Redesigning a minibinder for lipid II:glycine glycyltransferase

The target is lipid II:glycine glycyltransferase from Staphylococcus.

Target sequence: MEKMHITNQEHDAFVKSHPNGDLLQLTKWAETKKLTGWYARRIAVGRDGEVQGVAQLLFKKVPKLPYTLCYISRGFVVDYSNKEALNALLDSAKEIAKAEKAYAIKIDPDVEVDKGTDALQNLKALGFKHKGFKEGLSKDYIQPRMTMITPIDKMMMSY

Starting binder sequence: FEEDESAEQLIKYFKKDPDLIIEFFDKIEEILDEIEDDGIDEDEFDEKIEKLIDEMAEEIKRLAQ

Predicted structure:
């Protein structure tokens, strides 16, 4: 499983075709969020030229401080039972979060009520803490709110 | 100008006690929980964070006396 460089059009096509895809992972959502001070970075992972997961990471600078917030709204676009792809996406997300000085990564994947157990278990195993639930876009879905603390700026602490 | 002084003081405290960074970001998470993530207005977010910076810097200063 390796990083892939894909276009915005390829990213959106994957999101639109994937069962865990969501409106908030489309590039148009990131354009809307620019109005409120968010900017985006996009990642993709795959094997043998085939994309297996993507994510759009939204960052917002914390006012007056040299930190950012990092949200992957509606989670990774990946099969959450595919632990190899999920781990590769998280590794790539952590690299970008470190570069952007994000202290934490927040996700809220929109998963089916009956199938959300695998997503929760696999995300917890990767280091995410479950912070609660939010009702999804329909009655058949939930949004587990999860946060990973990323100790990414030890240079700030050493001064 | 006052926000700049409070932010500078808070960064100095963060360097002395890294657990304060965790507390600061936990408080940001509470603010975001009160304001739905998808509907957060930038001005409202910024105002709440700047108020948090001022309050936390003053609280730490008071406790350090």
């Amino acid at each position: 499983m390796e990083k892939m460089h894909i276009t915005n059009q390829e990213h959106d096509a994957f999101v639109k075709s994937h069962p865990n895809g969501d409106l908030l992972q489309l590039t148009k959502w990131a354009e809307t969020k620019k109005l409120t001070g968010w900017y985006a970075r996009r990642i993709a992972v795959g094997r043998d030229g085939e994309v297996q997961g993507v994510a759009q990471l939204l960052f917002k600078k914390v006012p007056k401080l040299p930190y950012t917030l990092c949200y992957i709204s509606r989670g990774f676009v990946v099969d959450y039972s595919n632990k190899e792809a999920l781990n590769a996406l998280l590794d790539s997300a952590k690299e970008i979060a470190k570069a952007e000085k994000a202290y934490a990564i927040k996700i809220d994947p929109d998963v089916e009520v009956d199938k959300g157990t695998d997503a929760l278990q696999n995300l917890k195993a990767l280091g995410f803490k479950h912070k609660g639930f939010k009702e999804g876009l329909s009655k058949d879905y939930i949004q587990p709110r999860m946060t990973m603390i990323t100790p990414i700026d030890k240079m700030m602490m050493s001064y | 100008f006052e926000e700049d002084e409070s932010a500078e003081q808070l960064i100095k405290y963060f360097k002395k006690d890294p657990d304060l960074i965790i507390e600061f970001f936990d408080k940001i998470e509470e603010i975001l929980d009160e304001i739905e993530d998808d509907g957060i207005d930038e001005d409202e977010f910024d105002e709440k964070i700047e108020k948090l910076i001022d309050e936390m810097a003053e609280e730490i200063k008071r406790l350090a006396q």

All structures and binding effects described here are computed, not measured.

1. Suppose the binder carried E42D/I49H. Would it bind the target more poorly? Result: Yes, far more poorly, by prediction. In the parent sequence, the best design so far, helix 3 forms a salt bridge from E42 to target K60 and rests I49 against target P63. The candidate has no reliable modelled placement. Aspartate shortens the acid's reach and histidine brings polarity to a hydrophobic contact, so either could be responsible.

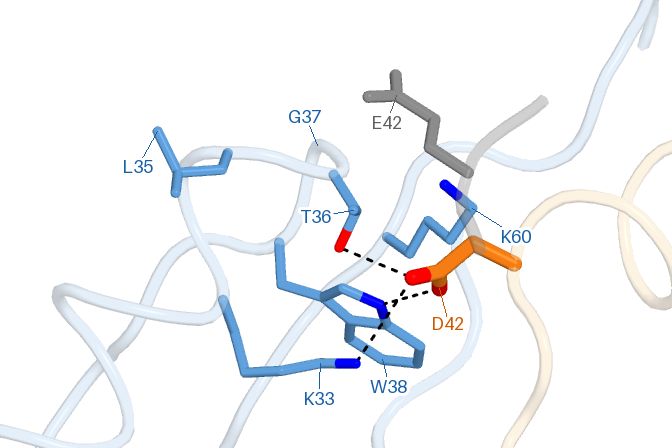
E42D near target T36, W38 and K60, with the old side chain gray, the new one orange and target residues blue. Only one of the repeated predictions is pictured each time, with dashes for its possible hydrogen bonds; some don't hold up in repeat predictions, and the text doesn't count them.

2. What is the expected affinity change for D26M/L32N/F45W? Result: An increase. On helix 2, D26 had no lasting contact, whereas M26 reaches hydrophobic target I149. N32 gives up leucine's contact with target Y71 and only grazes target L69. On helix 3, the larger W45 ring keeps target K60 and P63 and adds L69. Added nonpolar contact plausibly helps, although the binder also shifts and no replacement is tested alone. This becomes the parent sequence.

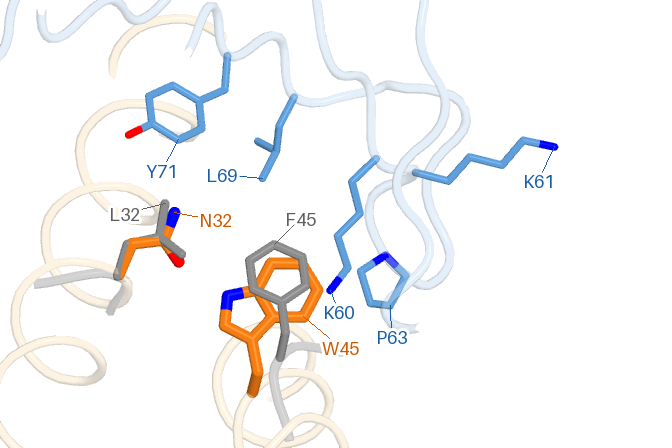
F45W and L32N beside target K60, P63, L69 and Y71.

3. Assume A7G/F24N/F25D were introduced. Is binding predicted to drop? Result: Yes, sharply, with no dependable binding position. In the parent sequence, A7 on helix 1 touches target K64. On helix 2, F24 covers target V62 and L65, while F25 meets target Y67, L69 and Y103. Polar side chains probably suit this oily surface badly, and glycine may also loosen helix 1.

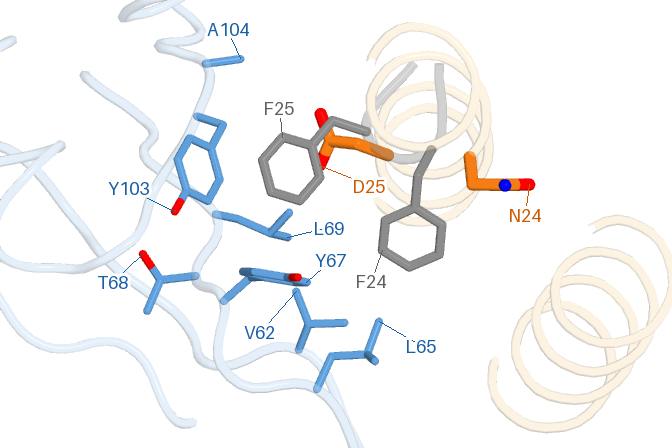
F25D and F24N, laid onto the earlier design's pose, near target V62, L65, Y67 and Y103.

4. Would A7D/P18A/I49L make this a poorer binder? Result: Yes, a far poorer one in the prediction, which finds no convincing complex. Binder P18, on helix 2, only brushed target K154 and M157, while A7 and I49 lay against target K64 and P63. A charge in place of the small alanine, or a differently branched residue at 49, might spoil the fit, but the cause is unresolved.

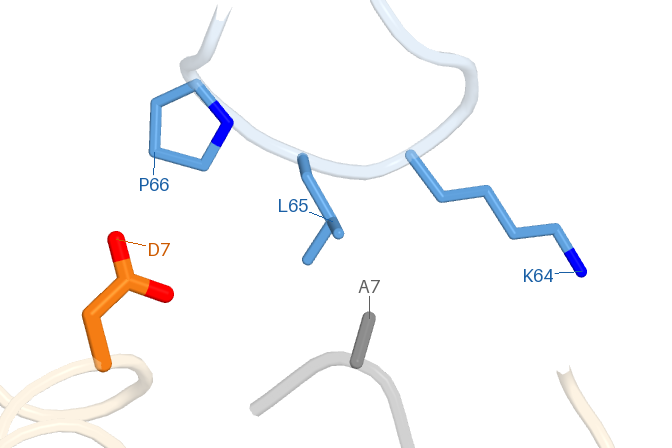
A7D, laid onto the earlier design's pose, beside target K64, L65 and P66.

5. How is affinity expected to change with F14I/F25I? Result: A large decrease, and the binder cannot be placed with confidence. Both F14, on helix 1, and F25 lay against target Y67, with F25 also reaching target L69 and Y103. Isoleucine is still hydrophobic, which suggests that the size or flat shape of at least one ring matters.

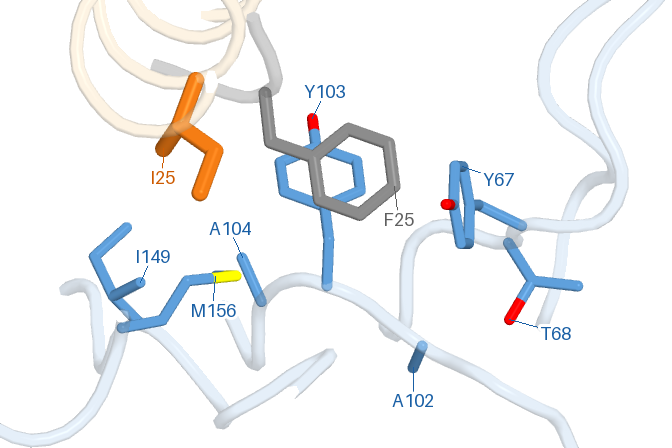
F25I near target Y67, Y103 and A104.

6. With E3I/E29I in place, is binding predicted to drop? Result: Yes, steeply. Binder position 3, in the opening loop, just skims target K64 either way. On helix 2, E29 had a salt bridge to target K106 and touched target I149, whereas I29 meets target T147. The binder shifts, gaining contacts through F1 and I11 but separating I22, M26 and I28 from target P151, I149 and L69, respectively. These losses and the missing salt bridge may together explain the fall.

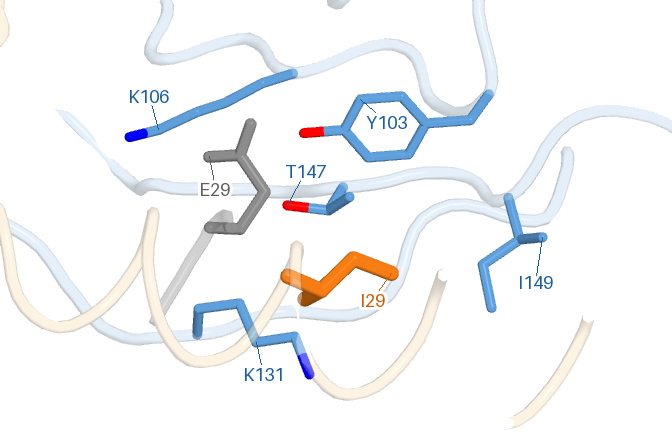
E29I among target K106, K131, T147 and I149.

7. Suppose D33N/I49Y were present. Would the binder be poorer? Result: Yes, it is predicted to be poorer. Neutral N33, on helix 2, loses aspartate's salt bridge to target K131 and finds no steady partner. Y49 stays against target P63 and adds a hydrogen bond to its backbone, but binder W45 loses target K60. The new bond apparently cannot offset the lost charge pair and packing.

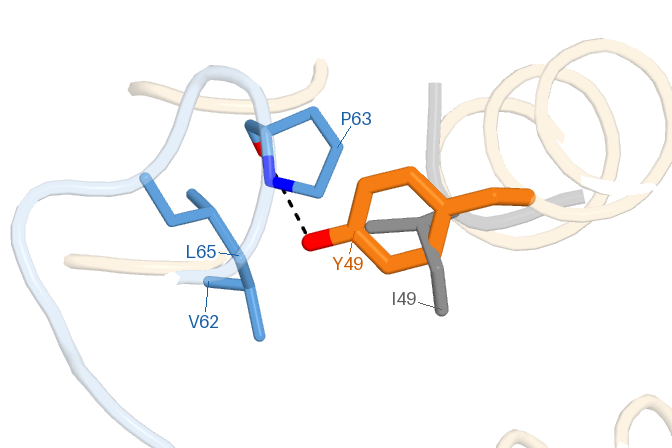
I49Y beside target V62, P63 and L65.

8. What is the expected affinity change for I11L/E42N? Result: None to speak of. On helix 1, L11 keeps isoleucine's contacts with target L65 and P66 and adds Y67. N42 still touches target T36 and trades the salt bridge to target K60 for a hydrogen bond. Binder I22 and M26 lose contacts, so gains and losses may cancel. The parent sequence stays.

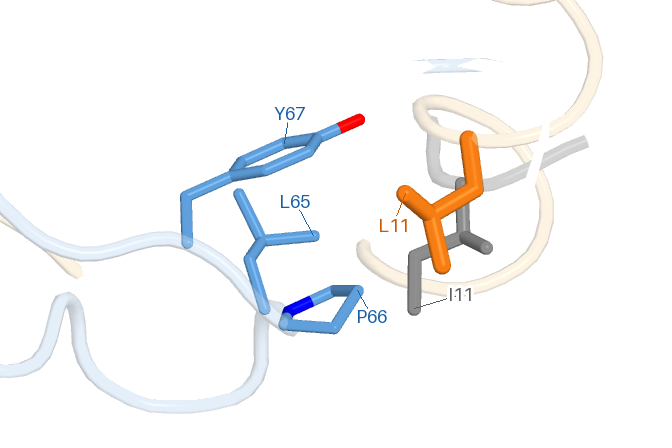
I11L beside target L65, P66 and Y67.

9. Assume E3I/F14M/F25M were introduced. Is binding predicted to drop? Result: Yes, greatly, leaving no trustworthy placement. Binder E3 had hardly any contact, whereas F14 and F25 both engaged target Y67. Flexible methionine probably cannot reproduce a rigid ring's broad face against tyrosine, though E3I may contribute too.

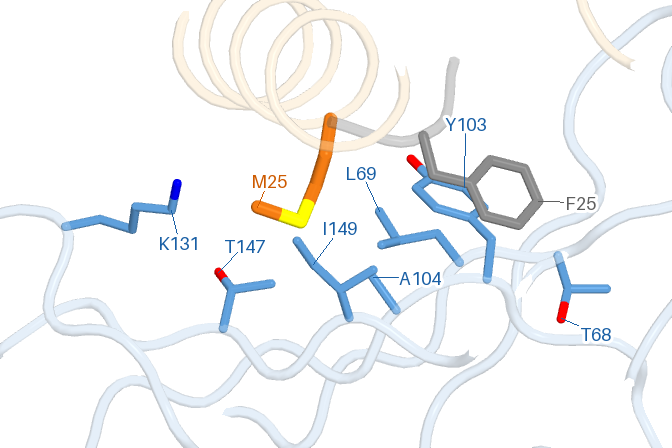
F25M near target L69, Y103 and A104.

10. Would P18V/F25L/E42Q leave a poorer binder? Result: Yes, according to the prediction. The binder shifts, and L25 retains target Y103 but loses Y67 and L69. V18 lacks even proline's faint contacts, and Q42 hydrogen bonds to target K60 without the salt bridge or the contact with target T36. Leucine's reduced coverage again suggests that this patch favors a ring.

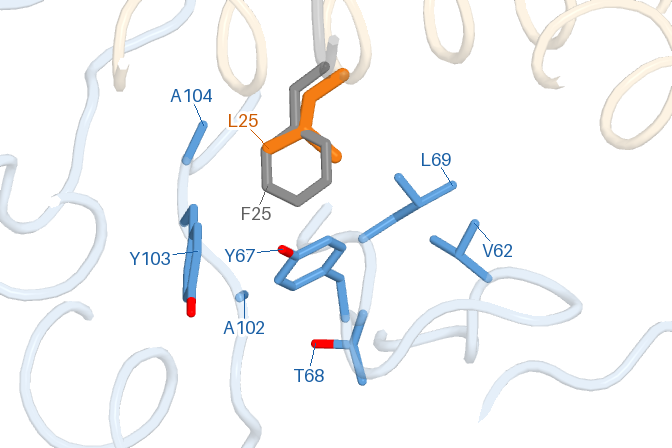
F25L near target Y67, L69 and Y103.

11. What affinity change is expected for I22R/D37N? Result: An increase. Both sit on helix 2. R22 keeps isoleucine's contact with target Y103 but loses P151, and position 37 has no steady partner before or after. Elsewhere, binder F25 gains target V62 and E29 gains a salt bridge to target K131, while M26 leaves target I149. The replacements' own contacts do not explain the improvement, which may be indirect. This is the new parent sequence.

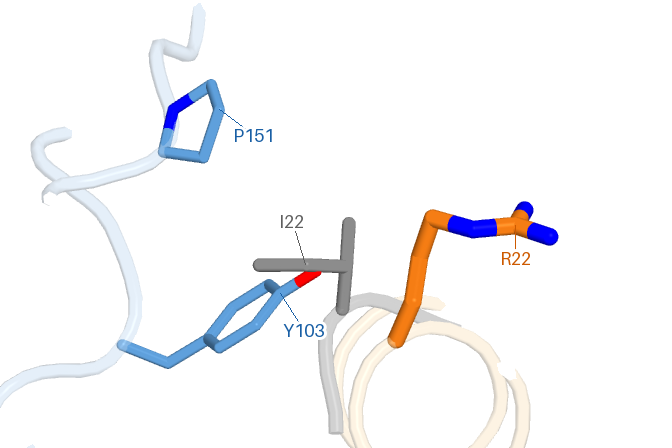
I22R beside target Y103 and P151.

12. If E3I/F14M/E42N were introduced, is binding predicted to drop? Result: Yes, it is predicted to drop. I3 gains target P66, but M14 only brushes target Y67, and N42 keeps target T36 while losing K60. The binder shifts: N32 now hydrogen bonds to target K60, but F24 and F25 both leave target V62. Poorer aromatic packing is a plausible cause.

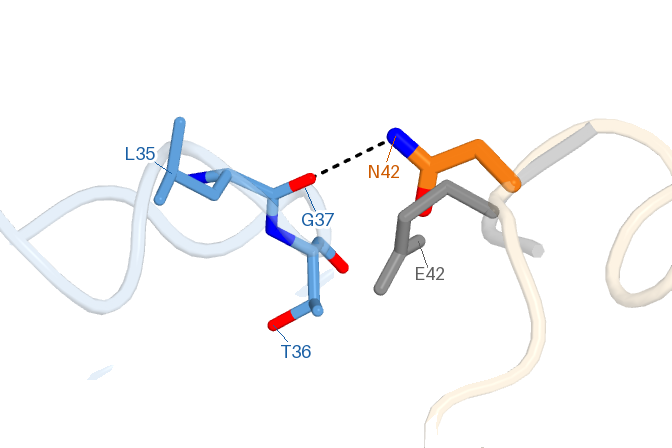
E42N near target L35, T36 and G37, with the old binder laid onto the new pose.

13. Suppose I28V/E42N were present. Would the binder be poorer? Result: No, it is modelled as about as good as before. The shorter V28, on helix 2, keeps target L69 but no longer reaches V62. N42 again touches target T36 and hydrogen bonds to K60. As in candidate 8, a neutral partner for this lysine seems tolerable. The parent sequence is kept.

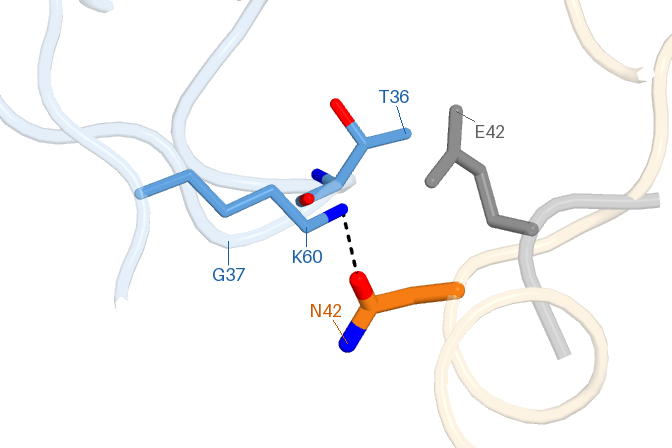
E42N beside target T36, G37 and K60.

14. What is the expected affinity change for A7Y/F25L/I49Y? Result: A large decrease, with no reliable bound arrangement. F25 had spanned target V62, Y67, L69 and Y103, while A7 and I49 met target K64 and P63. Bulky tyrosines may crowd that target loop as leucine underfills the neighboring patch. F25L and I49Y each appeared in milder predicted losses, so A7Y or the combination may add to the damage.

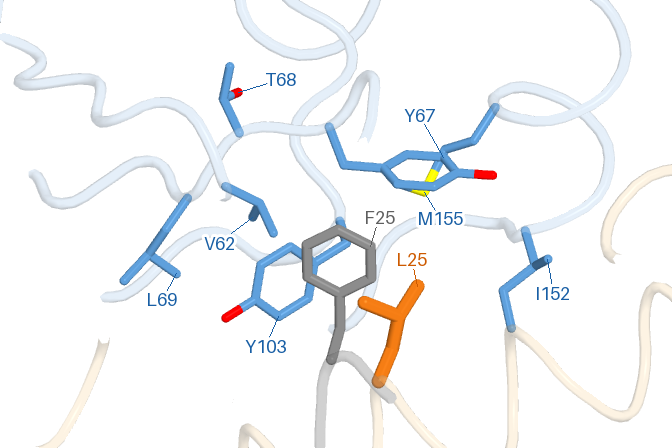
F25L near target V62, Y67, L69 and Y103.

15. Assume A7G/I49V were introduced. Is binding predicted to drop? Result: Yes, it is predicted to weaken. Without alanine's methyl group, G7 only grazes target K64 and L65. V49 still meets target P63, but binder I28 loses target V62. Trimming both side chains probably loosens the fit around this loop.

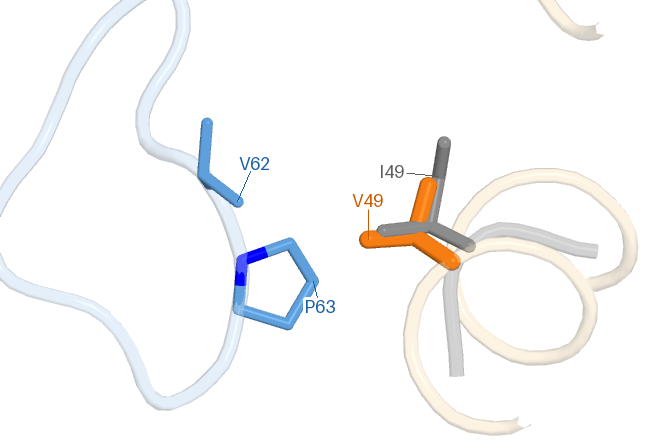
I49V beside target V62 and P63.

16. Would N37E/E42D/W45F make a poorer binder? Result: Yes, a poorer one is predicted. Binder position 37 still has no steady partner, and D42 preserves both the contact with target T36 and the salt bridge to K60. The smaller F45 keeps target K60 and L69 but loses P63. That fits a preference for tryptophan, although binder F25 and E29 also lose contacts.

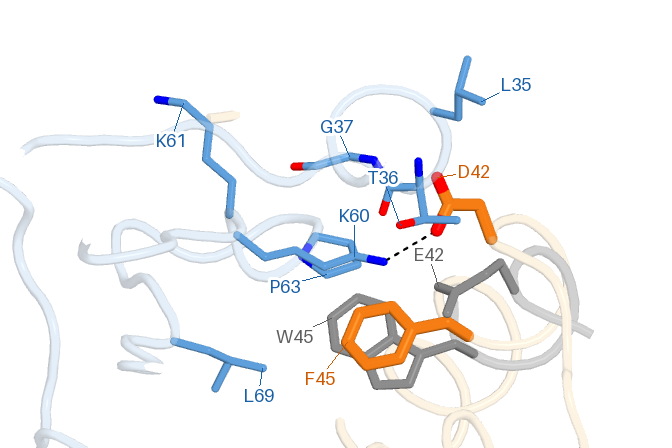
W45F and E42D near target T36, K60, P63 and L69.

17. How is affinity expected to change with I11D/E29I/E30D? Result: An increase. D11 keeps target L65, gives up P66 and hydrogen bonds to Y67, whose hydroxyl can suit a polar partner. I29 loses glutamate's salt bridges to target K106 and K131 but lies against L69, K131 and T147. Where E30 had no steady contact, neighboring D30 bridges to target K131. This handover may explain why E29I fares differently than in candidate 6, though the other replacements differ too. The candidate becomes the parent sequence.

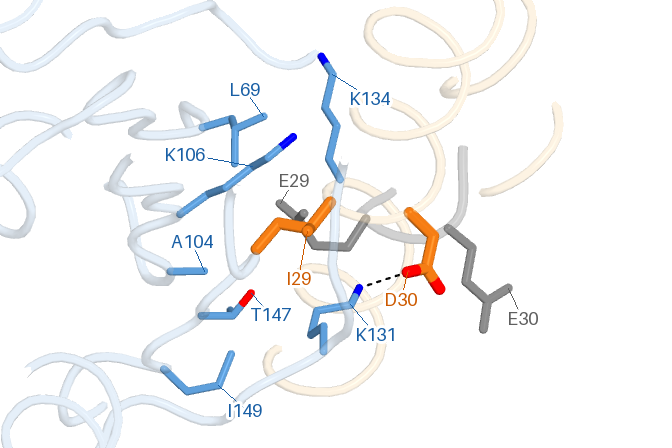
E29I and E30D among target L69, K106, K131 and T147.

Candidate 17 is the best design overall and is predicted to bind far better than the start. It carries I11D/I22R/D26M/E29I/E30D/L32N/D37N/F45W.

Final binder sequence: FEEDESAEQLDKYFKKDPDLIREFFMKIIDINDEIENDGIDEDEWDEKIEKLIDEMAEEIKRLAQ

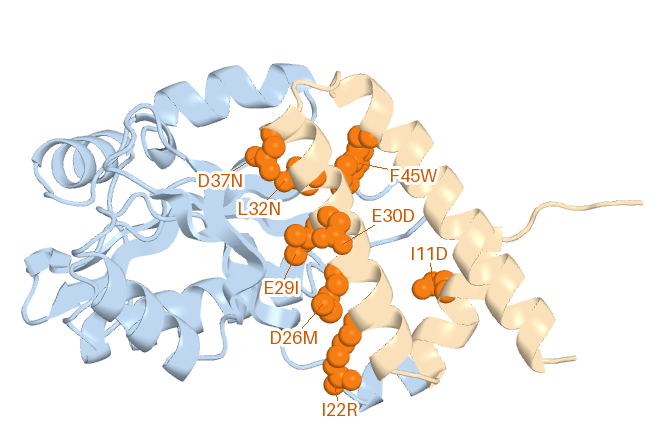
The whole final complex, with the target pale blue, the binder pale orange and side chains that differ from the start as orange spheres.

What does this target want from a binder? The predictions favor aromatic coverage of its hydrophobic surface: binder F14 and F25 at target Y67, F25 also at Y103, and F24 at V62 and L65. Around the target loop containing P63 and K64, they favor a large ring at binder 45, a small alanine at 7 and isoleucine at 49. Nonpolar M26 and I29 extend the binder's coverage to target I149 and T147.

At the polar margins, the predictions favor acids at binder 30 and 33, facing target K131 and, for D33, also K106 and R145. Binder 42 can meet target K60 with glutamate or a hydrogen-bonding asparagine, and binder 11 can offer target Y67 an aspartate.

The changes to avoid are replacing the phenylalanines, even with other hydrophobic residues, altering positions 7 and 49, and removing an acid near the target's lysine-rich patch without supplying another. Since every candidate combines replacements, these preferences remain inferences, best supported where a pattern recurs, as at binder positions 25 and 49.